# Design review of a minibinder against a Verrucomicrobiaceae L,D-TPase domain protein

The target was an L,D-TPase catalytic domain-containing protein from Verrucomicrobiaceae, and the sequence used may represent one domain of it. The site combined a hydrophobic helix near the N-terminus, the proline-rich stretch after it, and a surface of strands and loops bearing histidines and arginines.

Target sequence: MKIPFAVVSARSLSAGALAVSLLLSSCATPPAPPVEQKKQAFKMHDWRGDSVPGKASVVIYLDKQKALFYRDDRIVGWTYVATGISSHPTPTGSFKILEKVVDKHSNLYGKLLDAEGKVVDGDFDTRKKPVPEGHTFSPSHMPLFMRMTNDGVGMHVGRIPRPGRVASHGCIRLPRLMAQKFFSNVQIGTPVEVRAETPPELADLNLDAPPKPAKKKWSLFGRSEN

Starting binder, with 94 residues and three helices: SNDYDLDAKEDVSPEYAKAMIDFLDKLEKAIKEFRKNTNLKEMDRYFVNDFLEFIEMFKRKLRKGKVNLIVNLGLLAEYRAELRDIVGKYAAQQ

Computed backbone of the complex, before any changes:
Amino acid sequence: MKIPFAVVSARSLSAGALAVSLLLSSCATPPAPPVEQKKQAFKMHDWRGDSVPGKASVVIYLDKQKALFYRDDRIVGWTYVATGISSHPTPTGSFKILEKVVDKHSNLYGKLLDAEGKVVDGDFDTRKKPVPEGHTFSPSHMPLFMRMTNDGVGMHVGRIPRPGRVASHGCIRLPRLMAQKFFSNVQIGTPVEVRAETPPELADLNLDAPPKPAKKKWSLFGRSEN
Amino acid sequence: SNDYDLDAKEDVSPEYAKAMIDFLDKLEKAIKEFRKNTNLKEMDRYFVNDFLEFIEMFKRKLRKGKVNLIVNLGLLAEYRAELRDIVGKYAAQQ
């Protein structure tokens, strides 16, 4: 029997699934913030690209730490990203998707765990420092890897601890949802541009509502409000 | 951005911090129980672990009394929405 998330039988759920479902419901809201949010609501990403026709392409702006997803010349999605730190910068230039891998792992980068299994360094590089005594190395997992260079630069699911700031050793980290959208909508040969600076005509990328979503996304409700 | 100061850190009252930490503690406990009792596929387990790490970092910032509330509440909302979809997916499996 299949039960939708919003309508689940208590008898078909584990105690943990029931508890987390109750805490995710509209009745279990977090404490109200002290600041007004209606003009300052933060958005990590926006996607209006479902079932939109046209050739896919991606542009990444390093200064804003944002990626734009295009169908032909229309922006149909955007997301904060985290790109390479200054010692391991993400290269600028014109690239293409060379490879798509659902489940990529790295033995060079990863997490450093203490003796109790706590993460003490989330971005440990085994080539720079040996694993300290009493510690464990946990390799980086790069889900939904979209390769851009032969030497291993690409886009993938990754933590973005501070939106707008660099964090990786060269790859482009995407939020999980947007990595899924990108992965589903790119193919081998899809162009990817990495640019140092955002053009003036795109200076307002922080608008939370790009041009109204195309209802060509074929929602089940047709003209549902956003 | 025009309307977002991504580097801002705001003083938060001890009362708000305690209320938010209490909410996050309940959420964290429920997520850990869900993870324990569900055979999560690798991508979903990665997300669940990432969410738990976010919760821990947000609690640390709240305990210090200075945090970017706009950004962290926005991230929390996104994490909660994605987890809602994941929980629904596993509840629908036979």

Every structure and outcome here was computed, and none was measured.

At the start, binder helix 1 lay along the target's hydrophobic helix and Pro30 to Pro34. Helix 2 faced target His141, Pro143, Arg159 and Arg176, while helix 3 reached target Leu24, Phe42 and Arg176. Each variant was made from the baseline, meaning the best design so far, and compared with it. All mutations were in the binder.

1. Glu33Asp/Leu69Pro lowered predicted affinity. Glu33 in helix 1 had rested against target Gly16, and Leu69 in helix 3 against target Pro34. The variant could not be placed reliably on the target, so its contacts were unknown. Proline lacks a backbone amide hydrogen and may have disturbed helix 3, but its effect was not separated from that of the shorter acid. The starting design remained the baseline.

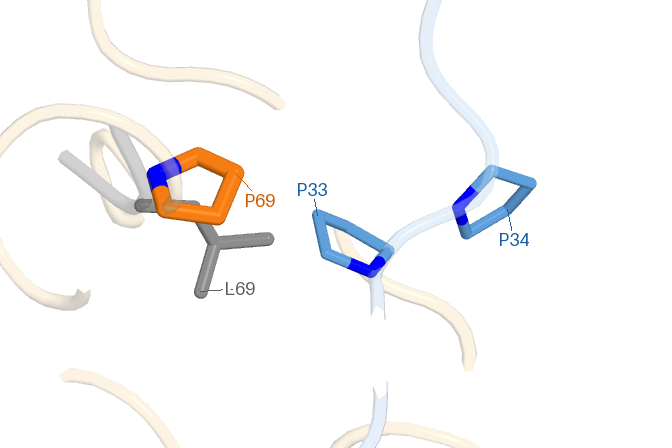
Leu69Pro near target Pro33 and Pro34, with the old side chain gray, the new one orange and target residues blue. Dashes in these pictures mark polar contacts in a single prediction; the text goes by what most predictions agree on, which may be fewer bonds.

2. With Asp50Glu/Ile86Lys, predicted binding was far weaker, and the pair was dropped. Asp50 in helix 2 had grazed target Arg159, as Ile86 in helix 3 had target Arg176. No dependable bound arrangement emerged for the variant. A lysine beside Arg176 could have introduced charge repulsion, although the longer acid may also have contributed.

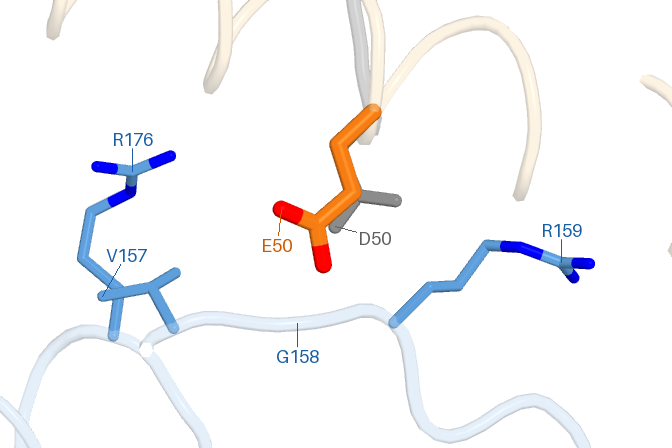
Asp50Glu with target Val157, Gly158, Arg159 and Arg176.

3. Asp3Tyr/Gly88Ile left predicted affinity about the same and was not kept. Position 3, in the binder's N-terminal loop, traded a marginal contact with target Gln40 for equally marginal ones with Ala203 and Asp204. In helix 3, Gly88 had skimmed target Ile3, whereas Ile88 found no lasting partner. Binder Glu42 lost its hydrogen bond to target His105. Neither larger side chain appeared to add useful packing.

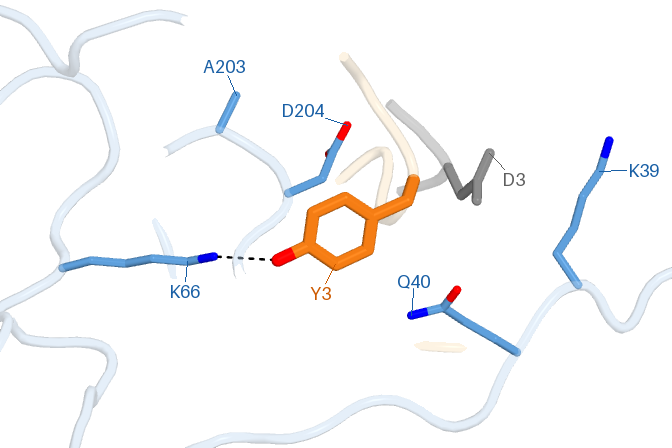
Asp3Tyr with target Gln40, Ala203 and Asp204 among the residues drawn.

4. Predicted affinity rose with Lys9Glu/Glu78Tyr, which became the baseline. Loop position 9 had no consistent target contact before or after. In helix 3, Glu78 had only brushed target Met44 and His45, but Tyr78 settled against both, plausibly because a ring offers a broad face to methionine and histidine. Binder Asp85 gained a salt bridge to target Arg176, while binder Tyr46 and Leu83 lost packing against target Pro143 and Val20, respectively. The contacts pointed to the tyrosine, though it was not tested alone.

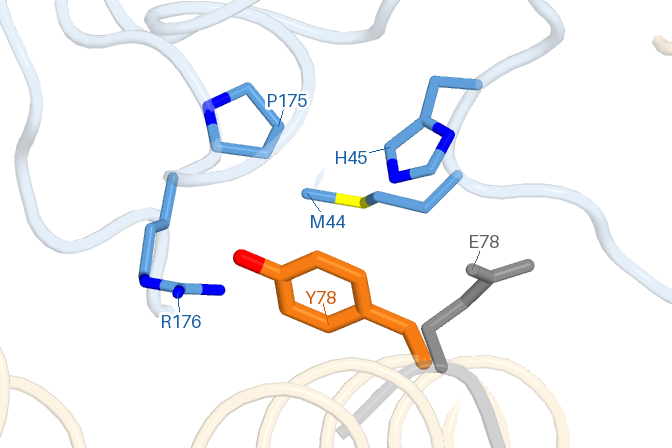
Glu78Tyr beside target Met44, His45, Pro175 and Arg176.

5. Asn2Glu/Tyr78Glu was expected to be a weaker binder and was discarded. Loop position 2 lost its faint contacts with target Lys66 and Leu205. The restored Glu78 only skirted target Lys43, Met44 and His45. Salt bridges from binder Asp3 to target Lys64 and from binder Asp85 to target Arg176 also disappeared. Since Glu9 was still present, this supported a role for the ring at 78, although Asn2Glu could have shared in the loss.

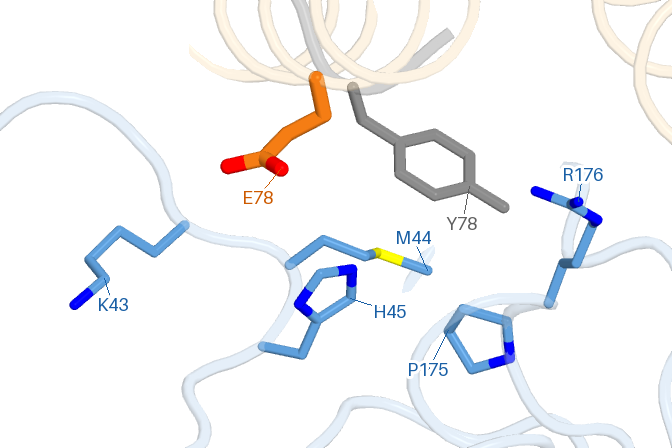
Tyr78Glu near target Lys43, Met44 and His45.

6. Asp22Glu/Glu53Asp made little difference to predicted binding, so the baseline stood. Position 22 in helix 1 had no stable target contact with either acid. In helix 2, Asp53 preserved the salt bridge that Glu53 had made with target Arg159, suggesting that this pairing could accommodate a shorter side chain. Binder Ile70 picked up a contact with target Lys38.

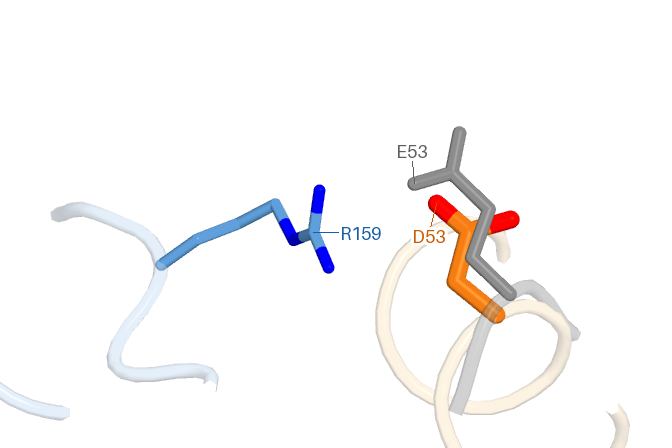
Glu53Asp beside target Arg159.

7. Asp50Lys/Leu83Ala was predicted to destabilize the complex and was rejected. In the baseline, Asp50 lay against target Arg159 and formed a salt bridge with it. Lys50 stayed against that arginine, putting two positive charges together. In helix 3, Ala83 still touched target Leu24, as the leucine had. Charge reversal was the likelier cause, though the smaller hydrophobic side chain may have mattered. New contacts elsewhere, including binder Leu6 against target Pro163, did not compensate.

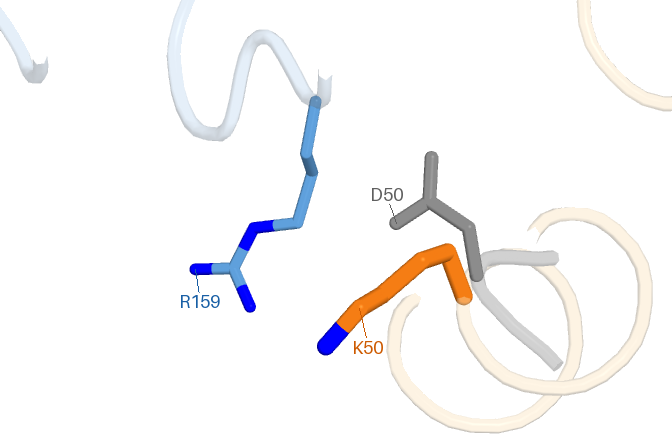
Asp50Lys next to target Arg159.

8. Predicted affinity fell with Asp7Thr/Asp50Glu, and neither mutation was carried forward. Loop residue Asp7 had formed a salt bridge with target Arg165, which the neutral Thr7 scarcely reached. Glu50 stayed against target Arg159 but no longer formed a salt bridge, suggesting that side-chain length mattered here as well as charge. The bridge from binder Asp3 to target Lys64 also went. These losses apparently outweighed new packing of binder Asn37 and Thr38 against target Ser12 and Leu13.

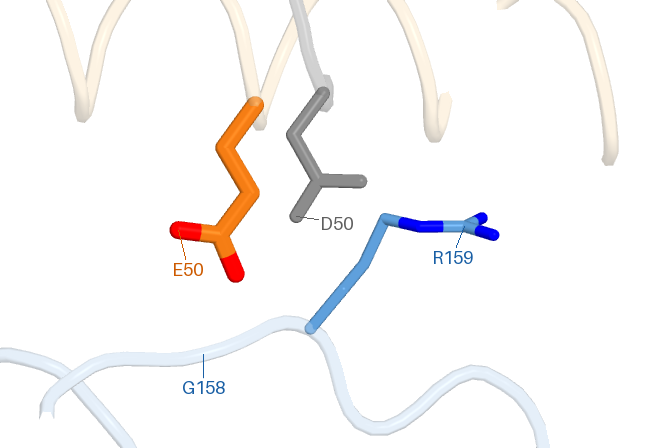
Asp50Glu with target Gly158 and Arg159.

9. Asp3Arg/Arg80Glu was expected to bind about as well as the baseline and did not replace it. Position 3 exchanged its salt bridge with target Lys64 for one with Asp204, plus a backbone hydrogen bond with Gln40. In helix 3, Glu80 kept contact with target Leu24 but lost the arginine's hydrogen bonds to the backbone of Leu23 and Ala28. Binder Tyr4 also lost its bond to the backbone of target Ala41. Gains and losses may have cancelled, so Arg80 was not shown to be dispensable.

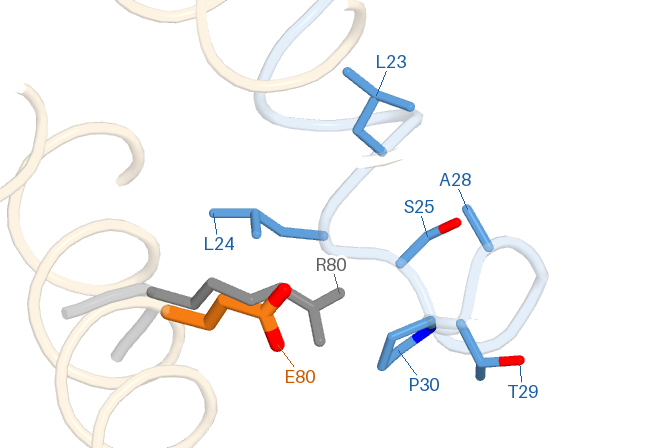
Arg80Glu near target Leu23, Leu24, Ala28 and Pro30.

10. Ile31Val/Tyr78Asp gave weaker predicted binding and was set aside. Position 31 in helix 1 lightly touched target Val20 with either side chain. Asp78 retained only a glancing contact with target Met44, where the tyrosine had covered both Met44 and His45. The bridge from binder Asp85 to target Arg176 was again lost. As in variant 5, an acid seemed a poor substitute for the ring.

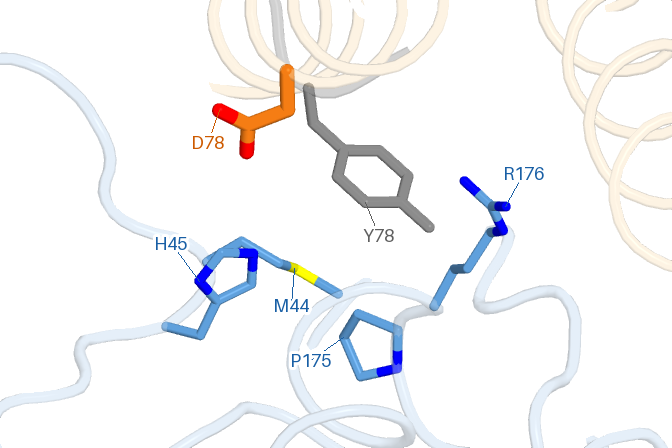
Tyr78Asp with target Met44, His45, Pro175 and Arg176.

11. After Glu10Asp/Gln93Lys, predicted affinity was essentially unchanged, and the baseline was retained. Neither original residue had a persistent target contact. Loop residue Asp10 just reached target Gln37, and Lys93 near the end of helix 3 remained unengaged, although binder Gln94 gained contact with target Ser12. Both positions appeared peripheral.

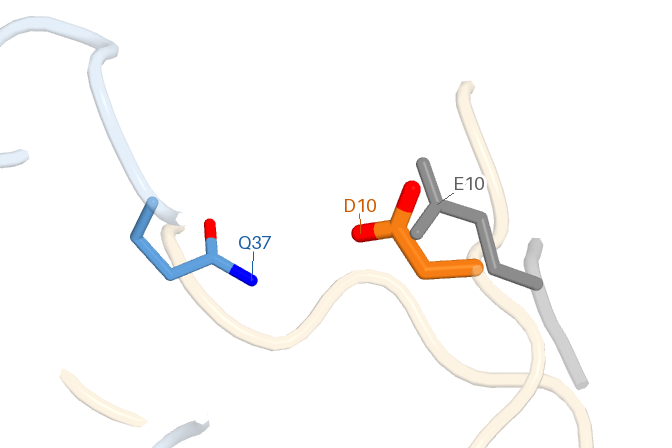
Glu10Asp near target Gln37.

12. Phe23Tyr/Tyr46Glu made predicted binding far stronger and became the baseline. In helix 1, Tyr23 kept the phenylalanine's packing against target Pro30 and Pro31 but not Thr29. In helix 2, Tyr46 had hydrogen-bonded to the backbone of target Arg159, whereas Glu46 lay against target His141 and hydrogen-bonded to it. A carboxylate is a good acceptor for a histidine NH, which may explain part of the gain. Binder Arg80 added a bond to the backbone of target Leu24 and contact with Pro30, and binder Leu83 regained target Val20. Neither mutation could be credited alone.

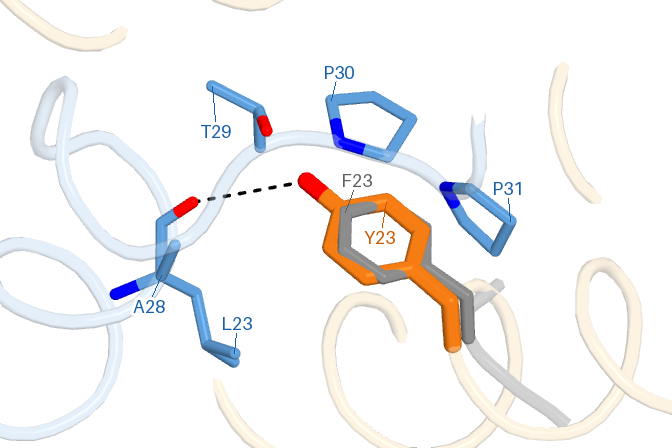
Phe23Tyr alongside target Thr29, Pro30 and Pro31.

13. Predicted affinity held level with Tyr78Phe/Asp85Glu, which was not adopted. Phe78 met target Met44, His45 and Pro175 just as Tyr78 had, suggesting that the ring mattered more than its hydroxyl. Further along helix 3, Glu85 maintained the salt bridge to target Arg176. Binder Glu53 gained packing against target Arg159, while binder Glu82 lost a hydrogen bond to the backbone of target Arg176.

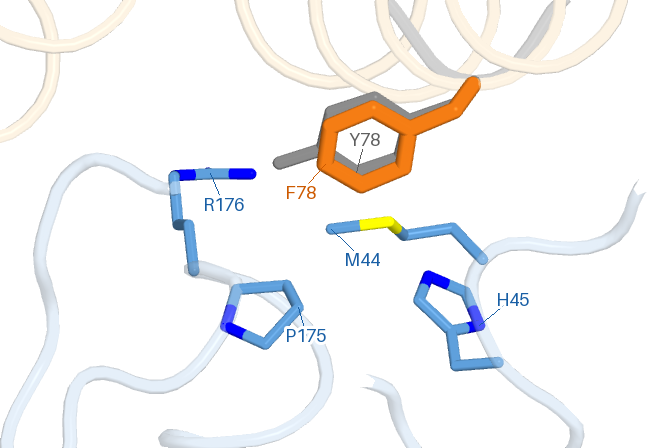
Tyr78Phe beside target Met44, His45, Pro175 and Arg176.

14. Leu69Tyr/Arg84Met was predicted to leave the complex about as stable, and the baseline stayed. Both positions lay in helix 3. Leu69 had no regular target contact in this baseline, while Tyr69 reached target Pro33. Met84 kept the arginine's packing against target Leu24 but could not donate its hydrogen bond to that backbone. The added packing, including binder Ile70 against target Phe42, may have offset this loss.

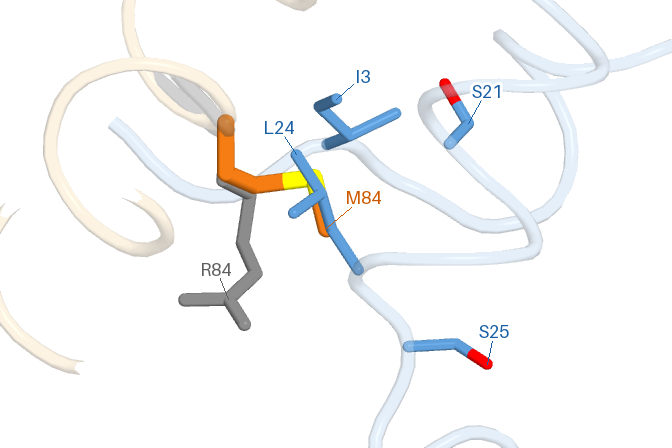
Arg84Met with target Ile3, Ser21, Leu24 and Ser25.

15. Asn2Lys/Ile31Trp brought no clear change in predicted binding and was not retained. Lys2 lightly touched target Gln40, as Asn2 had, and also Asp204. Trp31 lost the isoleucine's slight contact with target Val20 and found no replacement. Elsewhere, gains included binder Tyr23 bonding to the backbone of target Ala28, and losses included binder Ala30 parting from target Ala19 and Val20. Contacts seemed to be redistributed without net benefit.

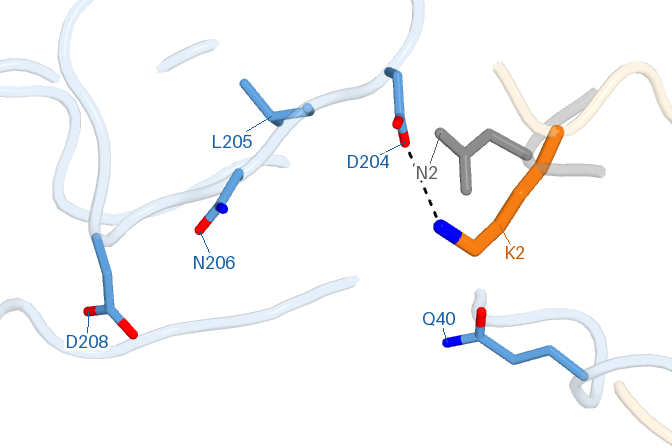
Asn2Lys near target Gln40, Asp204 and Leu205.

The best design was variant 12, carrying Lys9Glu/Phe23Tyr/Tyr46Glu/Glu78Tyr. It was expected to be a far stronger binder than the starting design, and its interface was modelled with confidence.

Final sequence: SNDYDLDAEEDVSPEYAKAMIDYLDKLEKAIKEFRKNTNLKEMDREFVNDFLEFIEMFKRKLRKGKVNLIVNLGLLAYYRAELRDIVGKYAAQQ

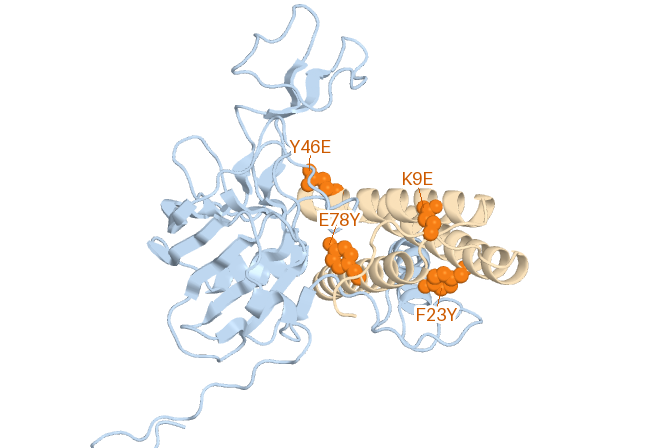
The whole final complex, with the target pale blue, the binder pale orange and side chains that differ from the start as orange spheres.

The predictions favored nonpolar and aromatic side chains along the target's N-terminal region. Binder Tyr16, Met20 and Tyr23 lined the target prolines, binder Leu27, Ala30 and Leu83 met the hydrophobic helix, and binder Tyr4, Leu6 and Leu75 gathered around target Phe42, although most of these were never varied. Binder Arg80 and Arg84 added hydrogen bonds to the target backbone. The best-supported packing preference was an aromatic ring, tyrosine or phenylalanine, at binder position 78 against target Met44, His45 and Pro175.

On the polar surface, the predictions favored acids: binder Asp7 at target Arg162 and Arg165, binder Asp50 and Glu53 at target Arg159, and binder Glu82 and Asp85 at target Arg176. Either acid appeared acceptable at 53 and 85, whereas 50 fared best as aspartate. Binder Glu46 at target His141, introduced together with Tyr23, accompanied the largest predicted gain. With the caution that every mutation came in a pair, the predictions argued against an acid at 78, glutamate or lysine at 50, lysine at 86, loss of the acid at 7, and proline at 69.